An antibody Fv against a head-tail adaptor protein

The binder covers a patch of the head-tail adaptor protein built mainly from strands, with a few loop residues alongside. This surface mixes hydrophobic side chains with acidic and basic ones, and it exposes backbone groups that can form hydrogen bonds. Every structure and every effect on binding described here is computed by a predictive model, and none is measured.

The target sequence is: MKAGLLREILEFREEVKSQDRNGFVSNRYETVLTCKASRRKMSAVADKSGVNAMEQFIGSIIVFQVRNYPAIKENQRVVYRGVEYAIKMIDPQRDNTLVITLEKLNT

The starting Fv is: VH: QVQLQESGPGLVKPSQTLSLTCSFSGFSSPVSAVAIGWIRQPSGKGLEWLAYIESDDDKLYNPSLKSRLTISKDTSKNQVSLKITSVTAADTAVYFCARIIQLASDYWGQGTLVTVSS VL: DIQMTQSTSSLSASVGDRVTITCRASQRIDLDLAWYQQKPGKAVKLLIYYAKTLQSGVPSRFSGSGSGTDYTLTISSLQQEDFATYFCQQFHNDTFTFGQGTKLEIK

A model of the two together, with the target as the first chain:
């Protein structure tokens, strides 16, 4: 993937659980990868069949293409321009890239 | 616990090359997974960014200094290095390395003073 | 390239005051701005990124606002530990220019 096509920056975070001496679990998210990404536009033709419900759902969804970094996993959170997203799907491509579908977290 | 530690020569003579190293500890990710930058601060003055190296090894240099700067990383040592050629007294400063997250510097080292003097 | 101006180099205030520090970019930077706190002998601390997003672990009395070329860091009720020098930084278009800093001093 050529660098000129990757204009956005994504931060991937992974939950790190820690347990104190009393057995209490605390959670924090730590950065595991920062990488360039290209924002993909969703095809209007592909989503015509479920217009009303899918349009509302699609409005909370963004799609990026990234290089195939081994550190990327579905249980991670992604931060883009200060906004946190859940990974909904990782779709490997023939050119050794990943297409990653993100859904905005409401919190 | 994330920590960055700058290492440098302390004193460098004019016209020489200044070499700096940033070492990382406490990261859950290696230097190959994040972006790292160098920033300097002359005494009593503001901060000046020097160079950023991204996770994919792409490099961004301050245009006013680009001809004199080289940033590189050594993933086997978990280190990032900066070289500044042909130094003068204007290069006397505290040099910081920082982790770059979402283009902001979220963790900074304590800095290392480099003095250019004959 | 993009110049960042903090027109006030020094500001005096008392504990409990509401303090506002401003930063102006020479062109529009689309919220690509961070705020940092620097104290002598301590590592620089990120406070705000993407103009308005509070960094984890930073007290909620800090907030960021602005758009276009004009950005503001606000401390709603100044604490003793907040006396420091504050820098803005832009990260628009692959450059990372800092403002010259605003020193916040005890009155």
């Amino acid at each position: 993937m050529k660098a000129g096509l990757l204009r956005e920056i994504l931060e991937f975070r992974e939950e790190v659980k820690s347990q104190d001496r009393n057995g209490f679990v605390s959670n924090r998210y730590e950065t595991v990868l920062t990488c360039k990404a290209s924002r993909r536009k969703m095809s209007a033709v592909a989503d015509k069949s479920g217009v009303n419900a899918m349009e509302q759902f699609i409005g909370s969804i963004i799609v990026f293409q990234v290089r195939n970094y081994p550190a990327i996993k579905e249980n991670q959170r992604v931060v883009y321009r200060g906004v946190e997203y859940a990974i909904k799907m990782i779709d490997p491509q023939r050119d050794n890239t990943l297409v990653i579908t993100l859904e905005k977290l409401n919190t | 616990q994330v920590q960055l530690q700058e290492s440098g020569p302390g004193l460098v003579k004019p016209s020489q090359t200044l070499s700096l190293t940033c070492s990382f500890s406490g990261f859950s990710s290696p230097v190959s997974a994040v972006a790292i930058g160098w920033i300097r601060q002359p005494s009593g003055k503001g901060l000046e960014w020097l160079a950023y190296i991204e996770s994919d090894d792409d490099k961004l240099y301050n245009p006013s200094l680009k001809s004199r700067l080289t940033i590189s990383k050594d993933t086997s040592k978990n280190q990032v290095s900066l070289k500044i050629t042909s130094v003068t007294a204007a290069d006397t400063a505290v040099y910081f390395c920082a982790r770059i997250i979402q283009l902001a510097s979220d963790y900074w080292g304590q800095g290392t003073l480099v003095t250019v003097s004959s | 390239d993009i110049q960042m101006t903090q027109s006030t180099s020094s500001l005096s205030a008392s504990v409990g005051d509401r303090v506002t520090i401003t930063c102006r970019a020479s062109q529009r930077i689309d919220l690509d701005l961070a705020w940092y706190q620097q104290k002598p002998g301590k590592a620089v601390k990120l406070l705000i990124y993407y103009a308005k997003t509070l960094q984890s672990g930073v007290p909620s009395r800090f907030s960021g606002s602005g758009s276009g070329t004009d950005y503001t860091l606000t401390i709603s009720s100044l604490q003793q530990e907040d006396f420091a020098t504050y820098f803005c930084q832009q990260f628009h278009n692959d450059t990372f220019t800092f403002g010259q800093g605003t020193k916040l001093e005890i009155k």

Binder residues carry the prefix H: for the heavy chain or L: for the light chain, and target residues have no prefix. Numbering runs sequentially along each chain and follows no antibody scheme.

At the start, the first heavy-chain loop, CDR-H1, lies along the target from Glu30 to Thr34. CDR-H2 sets acidic side chains against Lys36 and Arg67, while CDR-H3 covers Ile9, Glu11 and Val79. The light chain meets the loop carrying Arg81 and Gly82. Each trial is made from the best design so far and compared with it.

Trial 1 changes L:Tyr49 to Asp and L:Thr53 to Arg, and predicted binding is reduced. Both original residues, one in the framework and one in CDR-L2, rest against Gly82. A glycine offers no charged partner to either replacement, which may explain the loss, although the variant cannot be placed reliably on the target. The starting design stays.

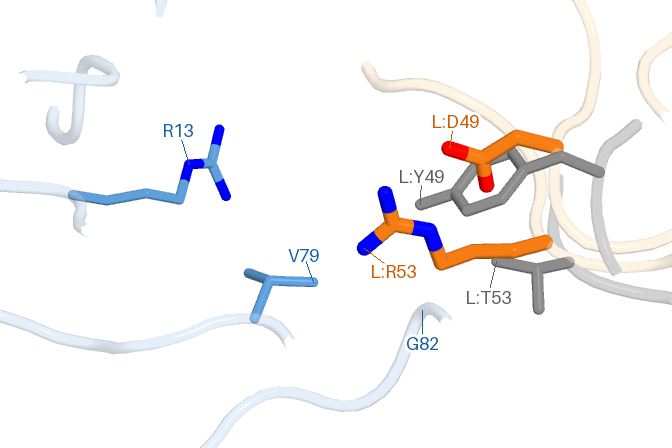
L:Tyr49 to Asp and L:Thr53 to Arg, with old side chains in gray, new ones in orange, and target residues Arg13, Val79 and Gly82 in blue. Only one of the repeated predictions is pictured each time, with dashes for its possible hydrogen bonds; some don't hold up in repeat predictions, and the text doesn't count them.

In trial 2, H:Glu54 to Thr and L:Asp32 to Ile are predicted to diminish binding. The original acids form salt bridges, H:Glu54 with Lys36 and L:Asp32 with Arg81, which neutral side chains cannot keep. The new contacts are uncertain and the two effects cannot be separated. Neither edit is kept.

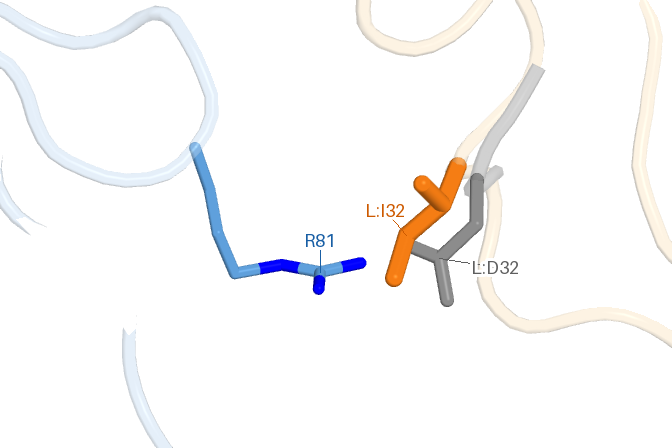
L:Asp32 to Ile beside Arg81, with the variant laid onto the earlier design's pose.

Trial 3 combines H:Ser55 to His with H:Ile100 to Phe, and the modelled interaction gets much weaker. H:Ser55 hydrogen bonds to the backbone of Thr34, a residue that H:Ile100 only grazes. The new rings may be hard to fit beside this strand, but the model gives no dependable arrangement to check. Both edits are dropped.

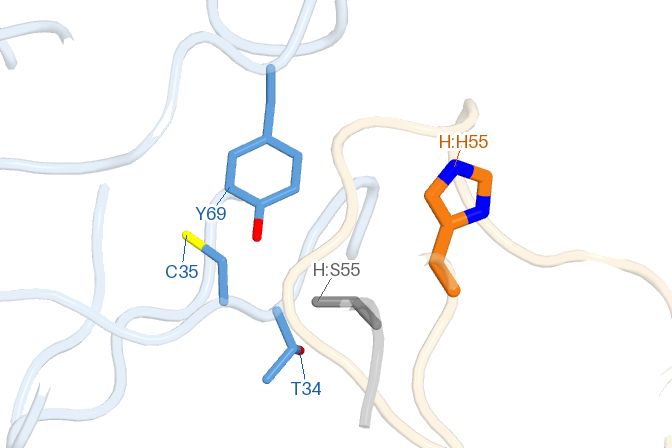
H:Ser55 to His near Thr34, Cys35 and Tyr69, superimposed on the earlier pose.

Trial 4, H:Gln102 to Pro with L:Asp30 to Glu, is predicted to be very harmful. The CDR-H3 glutamine lies against Glu11 and Val79 and hydrogen bonds to Glu11 and the Gly82 backbone. L:Asp30 bonds to Arg81 through its own backbone, as glutamate could in principle. Proline, which cannot donate a hydrogen bond, is therefore the likelier cause, though the variant's position is unresolved. The starting design remains the best.

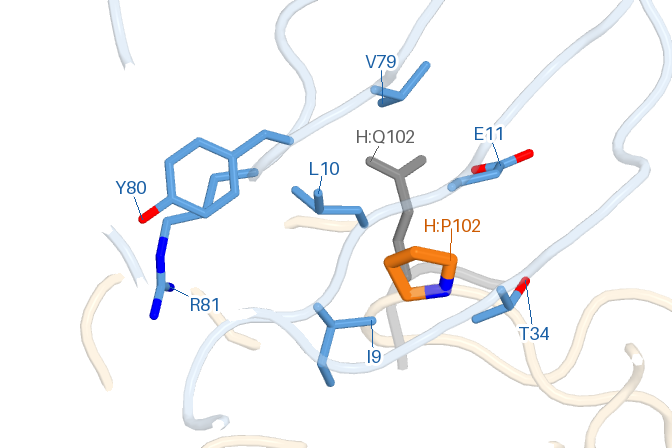
H:Gln102 to Pro among target residues including Ile9, Glu11 and Val79.

Trial 5 makes a single edit, L:Asp32 to Tyr, which is predicted to boost binding. This CDR-L1 position trades its salt bridge with Arg81 for packing against the same residue. An aromatic ring suits the flat guanidinium group and long stem of arginine, a plausible source of the gain. Nearby, L:Tyr50 gains a hydrogen bond to Arg81 and contact with Gly82, while L:Asp30 loses its bond to Arg81. H:Gln102 exchanges its bonds to Glu11 and Gly82 for one to the Val79 backbone. The tyrosine is carried forward.

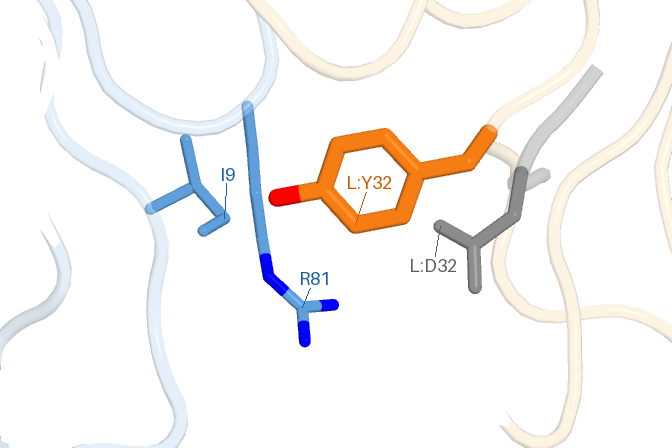
L:Asp32 to Tyr, shown with Ile9 and Arg81.

In trial 6, H:Gln102 to Glu greatly reduces predicted binding. The glutamine now touches Glu11 and Val79 and hydrogen bonds to the backbones of Val79 and Arg81. Glutamate has nearly the same shape, but it lacks the amide's donor and would bring a negative charge next to Glu11. Either difference could be responsible, as no reliable complex emerges. Glutamine stays.

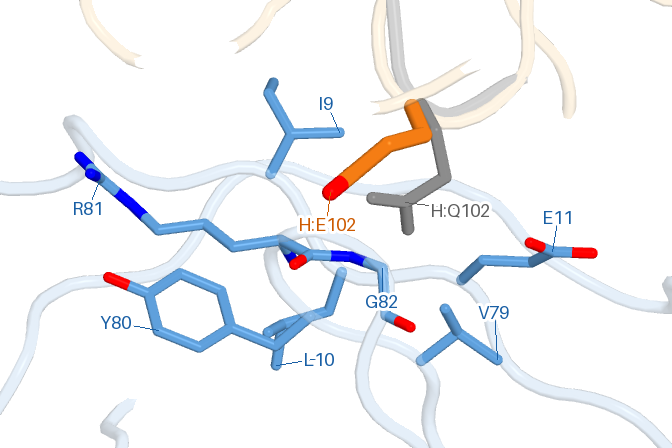
H:Gln102 to Glu near Glu11, Val79 and Arg81, overlaid on the earlier pose.

Trial 7 changes H:Ser29 to Ala and H:Glu54 to Asp, and predicted binding is improved. Alanine keeps the serine's contact with Val32 and may suit that hydrophobic neighbor better. The shorter aspartate retains the salt bridge to Lys36 without packing against it. Elsewhere H:Asp56 gains a hydrogen bond to Tyr69, while H:Gln102 and L:Tyr50 lose theirs to Arg81. Neither edit can be credited alone, and both enter the best design so far.

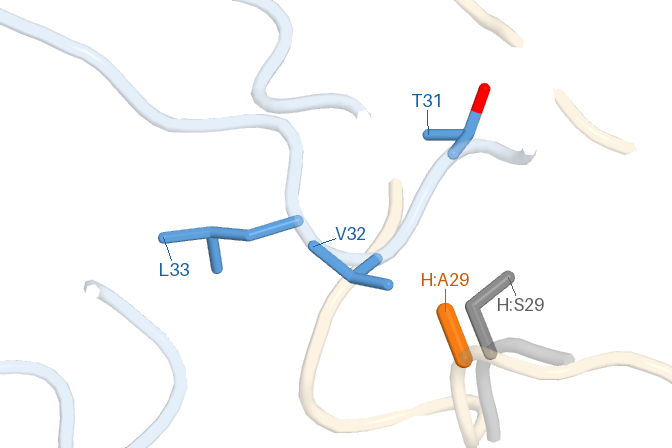
H:Ser29 to Ala beside Thr31, Val32 and Leu33.

With H:Asp56 to Glu and H:Gln102 to Pro, the variant in trial 8 is predicted to bind far worse. H:Glu56 preserves the salt bridges to Lys36 and Arg67 and the bond to Tyr69, and even adds contacts. H:Pro102 sits against Ile9, Glu11 and Thr34 but no longer reaches Val79. Its neighbors also let go, H:Ile101 of Thr31 and H:Leu103 of Ile9, which suggests a disturbed CDR-H3. The pair is discarded.

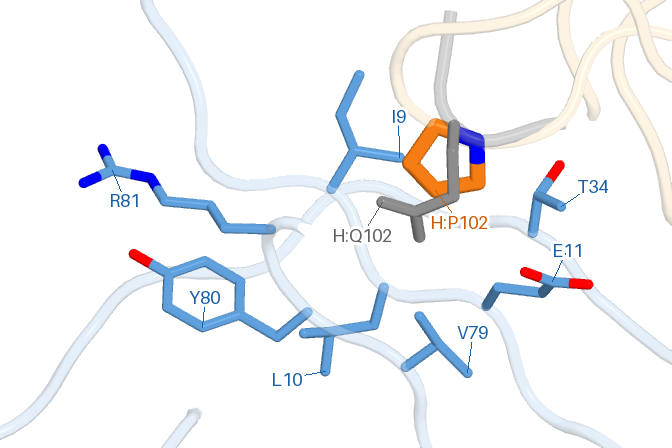
H:Gln102 to Pro, shown with Ile9, Glu11, Thr34 and Val79.

Trial 9 pairs H:Leu60 to Val with H:Gln102 to Leu, and predicted binding falls sharply. H:Leu60, in CDR-H2, touches Met1 and Leu5, which a shorter valine might not reach. Leucine at H:102 offers bulk but no side-chain hydrogen bond to Val79. These remain inferences because the variant's placement is uncertain, and neither edit is retained.

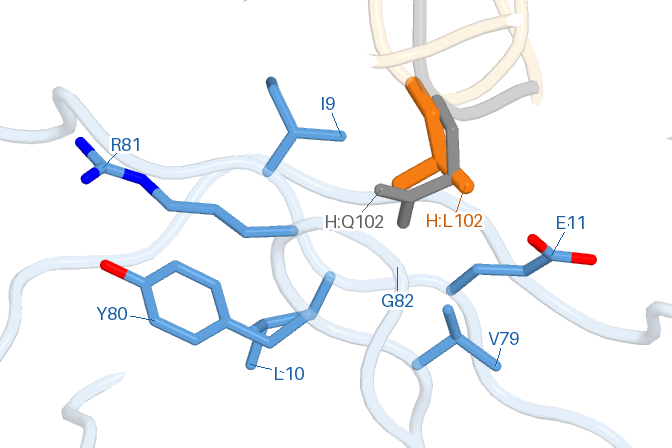
H:Gln102 to Leu near Glu11, Val79 and Gly82.

In trial 10, H:Gln102 to His leaves predicted binding essentially unchanged. Histidine keeps the packing against Glu11 and Val79 and hydrogen bonds to Glu11 in place of the Val79 backbone. A bond from L:Tyr49 to Arg13 is lost. Set beside the glutamate result, this suggests that the site accepts a polar side chain able to donate a hydrogen bond. With no clear gain, glutamine stays.

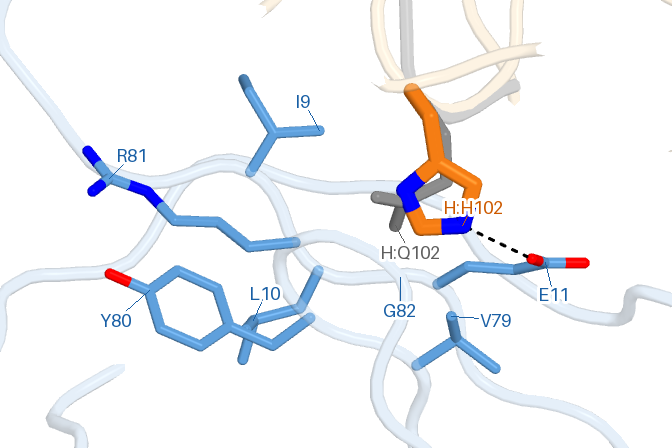
H:Gln102 to His beside Ile9, Glu11 and Val79.

Trial 11 changes H:Asp56 to Tyr, and the modelled interaction gets weaker. The ring touches Leu6, Cys35, Lys36, Arg67 and Tyr69, and the residue bonds to the backbones of Lys36 and Arg67. H:Ser55 also gains a bond to Tyr69, and L:Asp30 a salt bridge to Arg81. Yet the aspartate's salt bridges to Lys36 and Arg67 are gone. Matching charge appears to matter more here than broad contact, and aspartate is retained.

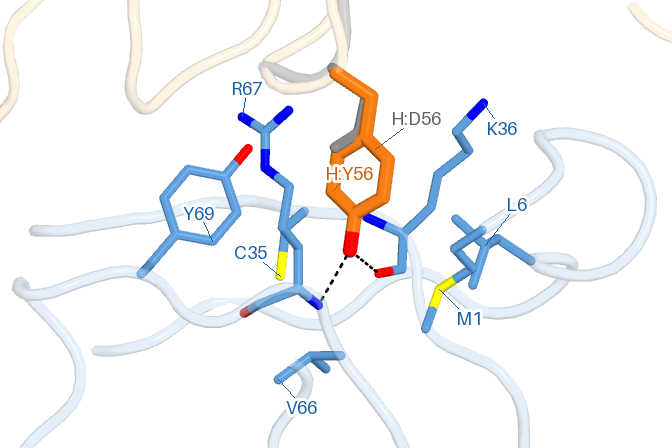
H:Asp56 to Tyr among Leu6, Cys35, Lys36, Arg67 and Tyr69.

Trial 12, H:Ser55 to Phe with H:Gln102 to Pro, is predicted to diminish binding greatly. The original residues hydrogen bond to the target backbone at Thr34 and Val79 respectively, and neither new side chain can do so. The model settles on no trustworthy complex. Since the proline has appeared in other large losses, little can be concluded about phenylalanine itself. Both edits are set aside.

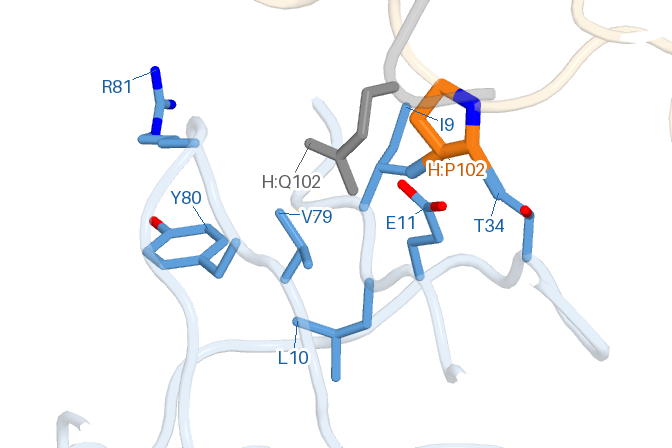
H:Gln102 to Pro, with Glu11, Thr34 and Val79 among the target residues drawn.

In trial 13, H:Asp56 to Lys and H:Ile101 to Tyr are predicted to be strongly harmful. Lysine would put a positive charge where aspartate pairs with Lys36 and Arg67. Tyrosine may crowd the space that isoleucine fills against Glu11, Thr31 and Thr34. The variant's geometry is too uncertain to confirm either idea, and it is dropped.

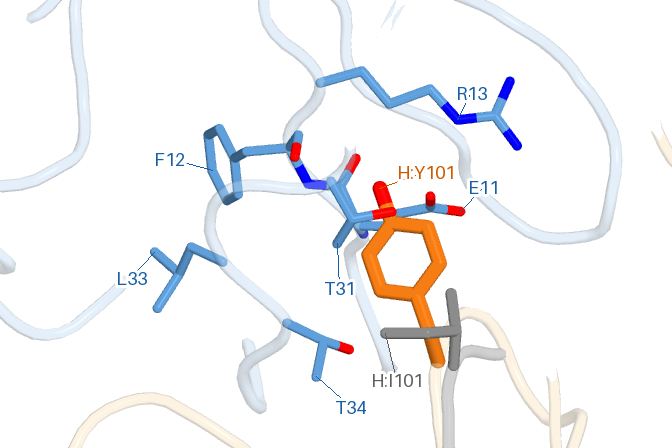
H:Ile101 to Tyr near Glu11, Thr31 and Thr34, laid onto the earlier pose.

Trial 14 changes H:Asp58 to Leu and H:Ile101 to Met, and predicted binding is much reduced. H:Leu58 gives up salt bridges to Lys2 and Lys36 for contact with Leu5 and Leu6. Methionine touches the same residues as isoleucine, although the adjacent H:Gln102 loses its packing against Glu11. The missing charge is the more obvious explanation, but methionine's flexibility could contribute. Neither edit is kept.

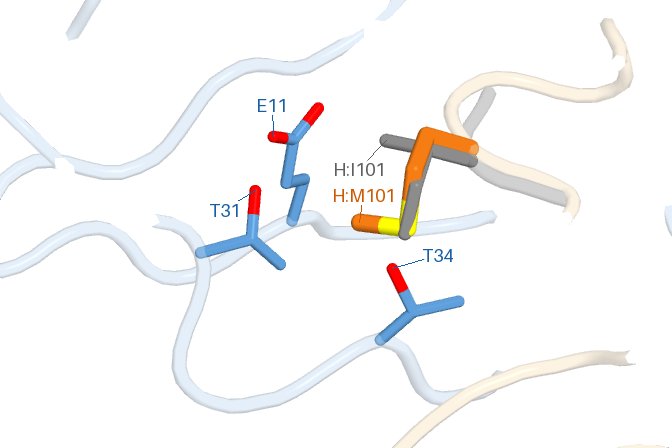
H:Ile101 to Met beside Glu11, Thr31 and Thr34.

Trial 15 introduces H:Ala29 to Asp and H:Val34 to His, giving a variant predicted to bind much worse. Aspartate still meets Val32, now setting a charge against a hydrophobic side chain. Histidine touches Thr31 and Val32 instead of the valine's partner Thr34, and H:Ser28 loses its hydrogen bond to Glu30. CDR-H1 seems to fit the strand less well, and the edits are discarded.

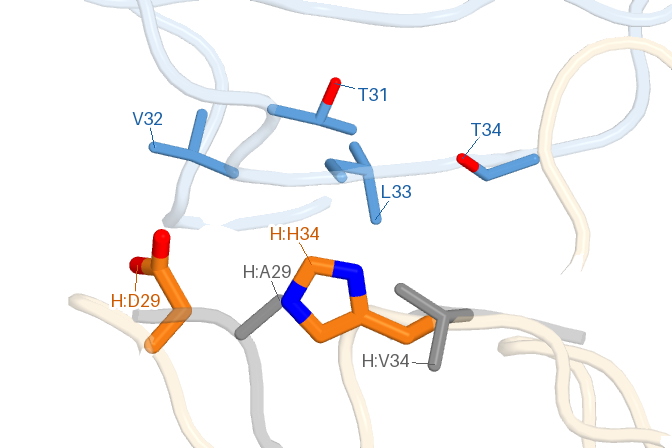
H:Ala29 to Asp and H:Val34 to His along target residues Thr31 to Thr34.

In trial 16, H:Ser28 to Leu and H:Ser55 to Val make the modelled interaction stronger. H:Leu28 replaces a hydrogen bond to Glu30 with packing against Glu30 and Val32. H:Val55 replaces the bond to the Thr34 backbone with packing against Cys35 and Tyr69. H:Asp56 also settles against Tyr69, while L:Tyr49 loses its bond to Arg13. Serine's hydrogen bonds compete with water, so covering nonpolar surface may be worth more at one or both positions. The edits are carried forward together.

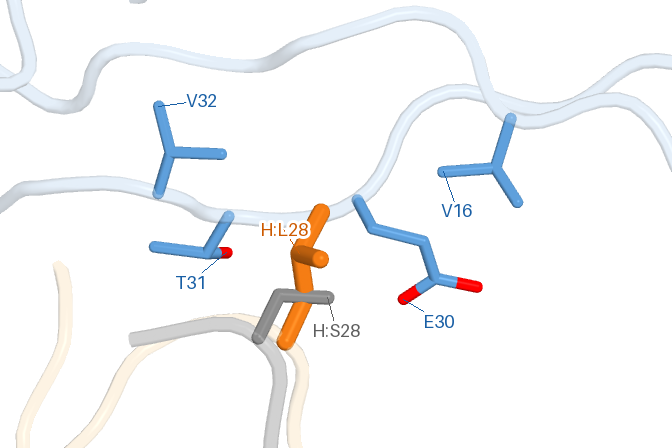
H:Ser28 to Leu near Val16, Glu30, Thr31 and Val32.

Trial 17 combines H:Ala29 to His with H:Leu103 to Val and is predicted to be harmful. Histidine maintains the contact with Val32, but the shorter valine scarcely reaches Ile9, on which leucine rests. That lost hydrophobic contact may explain the decline, despite new contacts from H:Leu28 to Val16 and L:Tyr32 to Arg81. The best design so far stands.

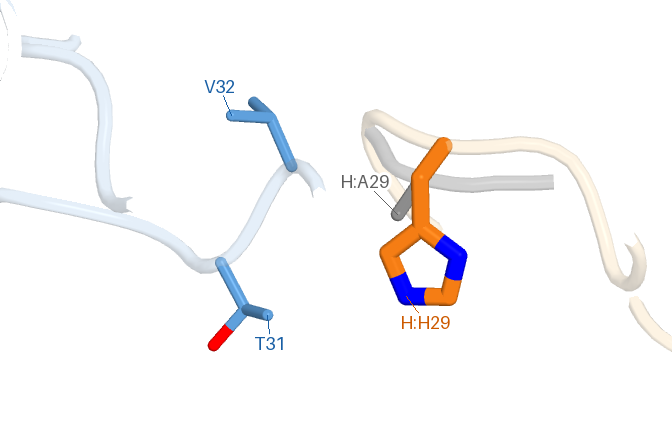
H:Ala29 to His beside Thr31 and Val32.

Trial 18 changes H:Ala33 to Val and H:Ile100 to Pro, and the modelled interaction gets far weaker. H:Val33 keeps the backbone-to-backbone hydrogen bond with Thr34 but loses the alanine's contact with Leu33. Proline, like isoleucine, hardly meets Thr34, yet H:Val34 and H:Ile101 both lose their packing against it. Added bulk in one loop or a constrained backbone in the other may displace these neighbors. Neither edit is adopted.

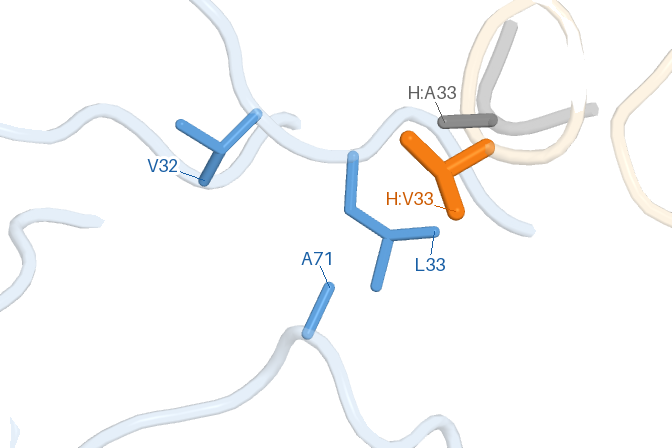
H:Ala33 to Val, shown with Val32, Leu33 and Ala71.

The best design overall is that of trial 16. It carries H:Ser28 to Leu, H:Ser29 to Ala, H:Glu54 to Asp, H:Ser55 to Val and L:Asp32 to Tyr. It is predicted to bind far better than the start, and its interface is modelled with confidence.

Its sequence is: VH: QVQLQESGPGLVKPSQTLSLTCSFSGFLAPVSAVAIGWIRQPSGKGLEWLAYIDVDDDKLYNPSLKSRLTISKDTSKNQVSLKITSVTAADTAVYFCARIIQLASDYWGQGTLVTVSS VL: DIQMTQSTSSLSASVGDRVTITCRASQRIDLYLAWYQQKPGKAVKLLIYYAKTLQSGVPSRFSGSGSGTDYTLTISSLQQEDFATYFCQQFHNDTFTFGQGTKLEIK

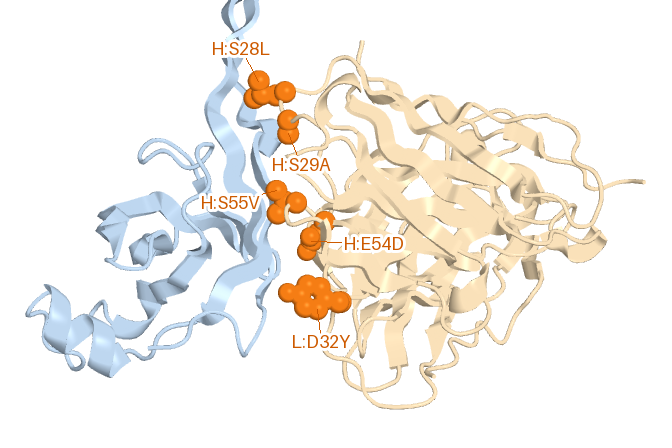
The whole final complex, with the target in pale blue, the binder in pale orange and side chains that differ from the start as orange spheres.

Against this target, the predictions favor an interface carried mainly by the heavy chain. Along Glu30 to Thr34 they favor nonpolar side chains: leucine at H:28, alanine at H:29 and H:33, and valine at H:34, with the H:33 backbone bonded to Thr34. Around Lys36 and Arg67 they favor aspartates at H:54, H:56 and H:58, with a compact valine at H:55 against Cys35 and Tyr69. In CDR-H3 they favor H:Ile101 and H:Leu103 flanking a hydrogen bond donor, glutamine or histidine, at H:102. On the light chain, L:Tyr50 and L:Thr53 cover Arg81 and Gly82. Tyrosine is preferred to aspartate at L:32, although it is not among the final model's main contacts.

The clearest things to avoid, each seen in a single edit, are a negative charge at H:102 and an aromatic replacement for the acid at H:56. Paired edits give less certain warnings against proline in CDR-H3, rings at H:55, removal of the other CDR-H2 acids, a shorter side chain at H:103, and charges facing Val32 or Gly82.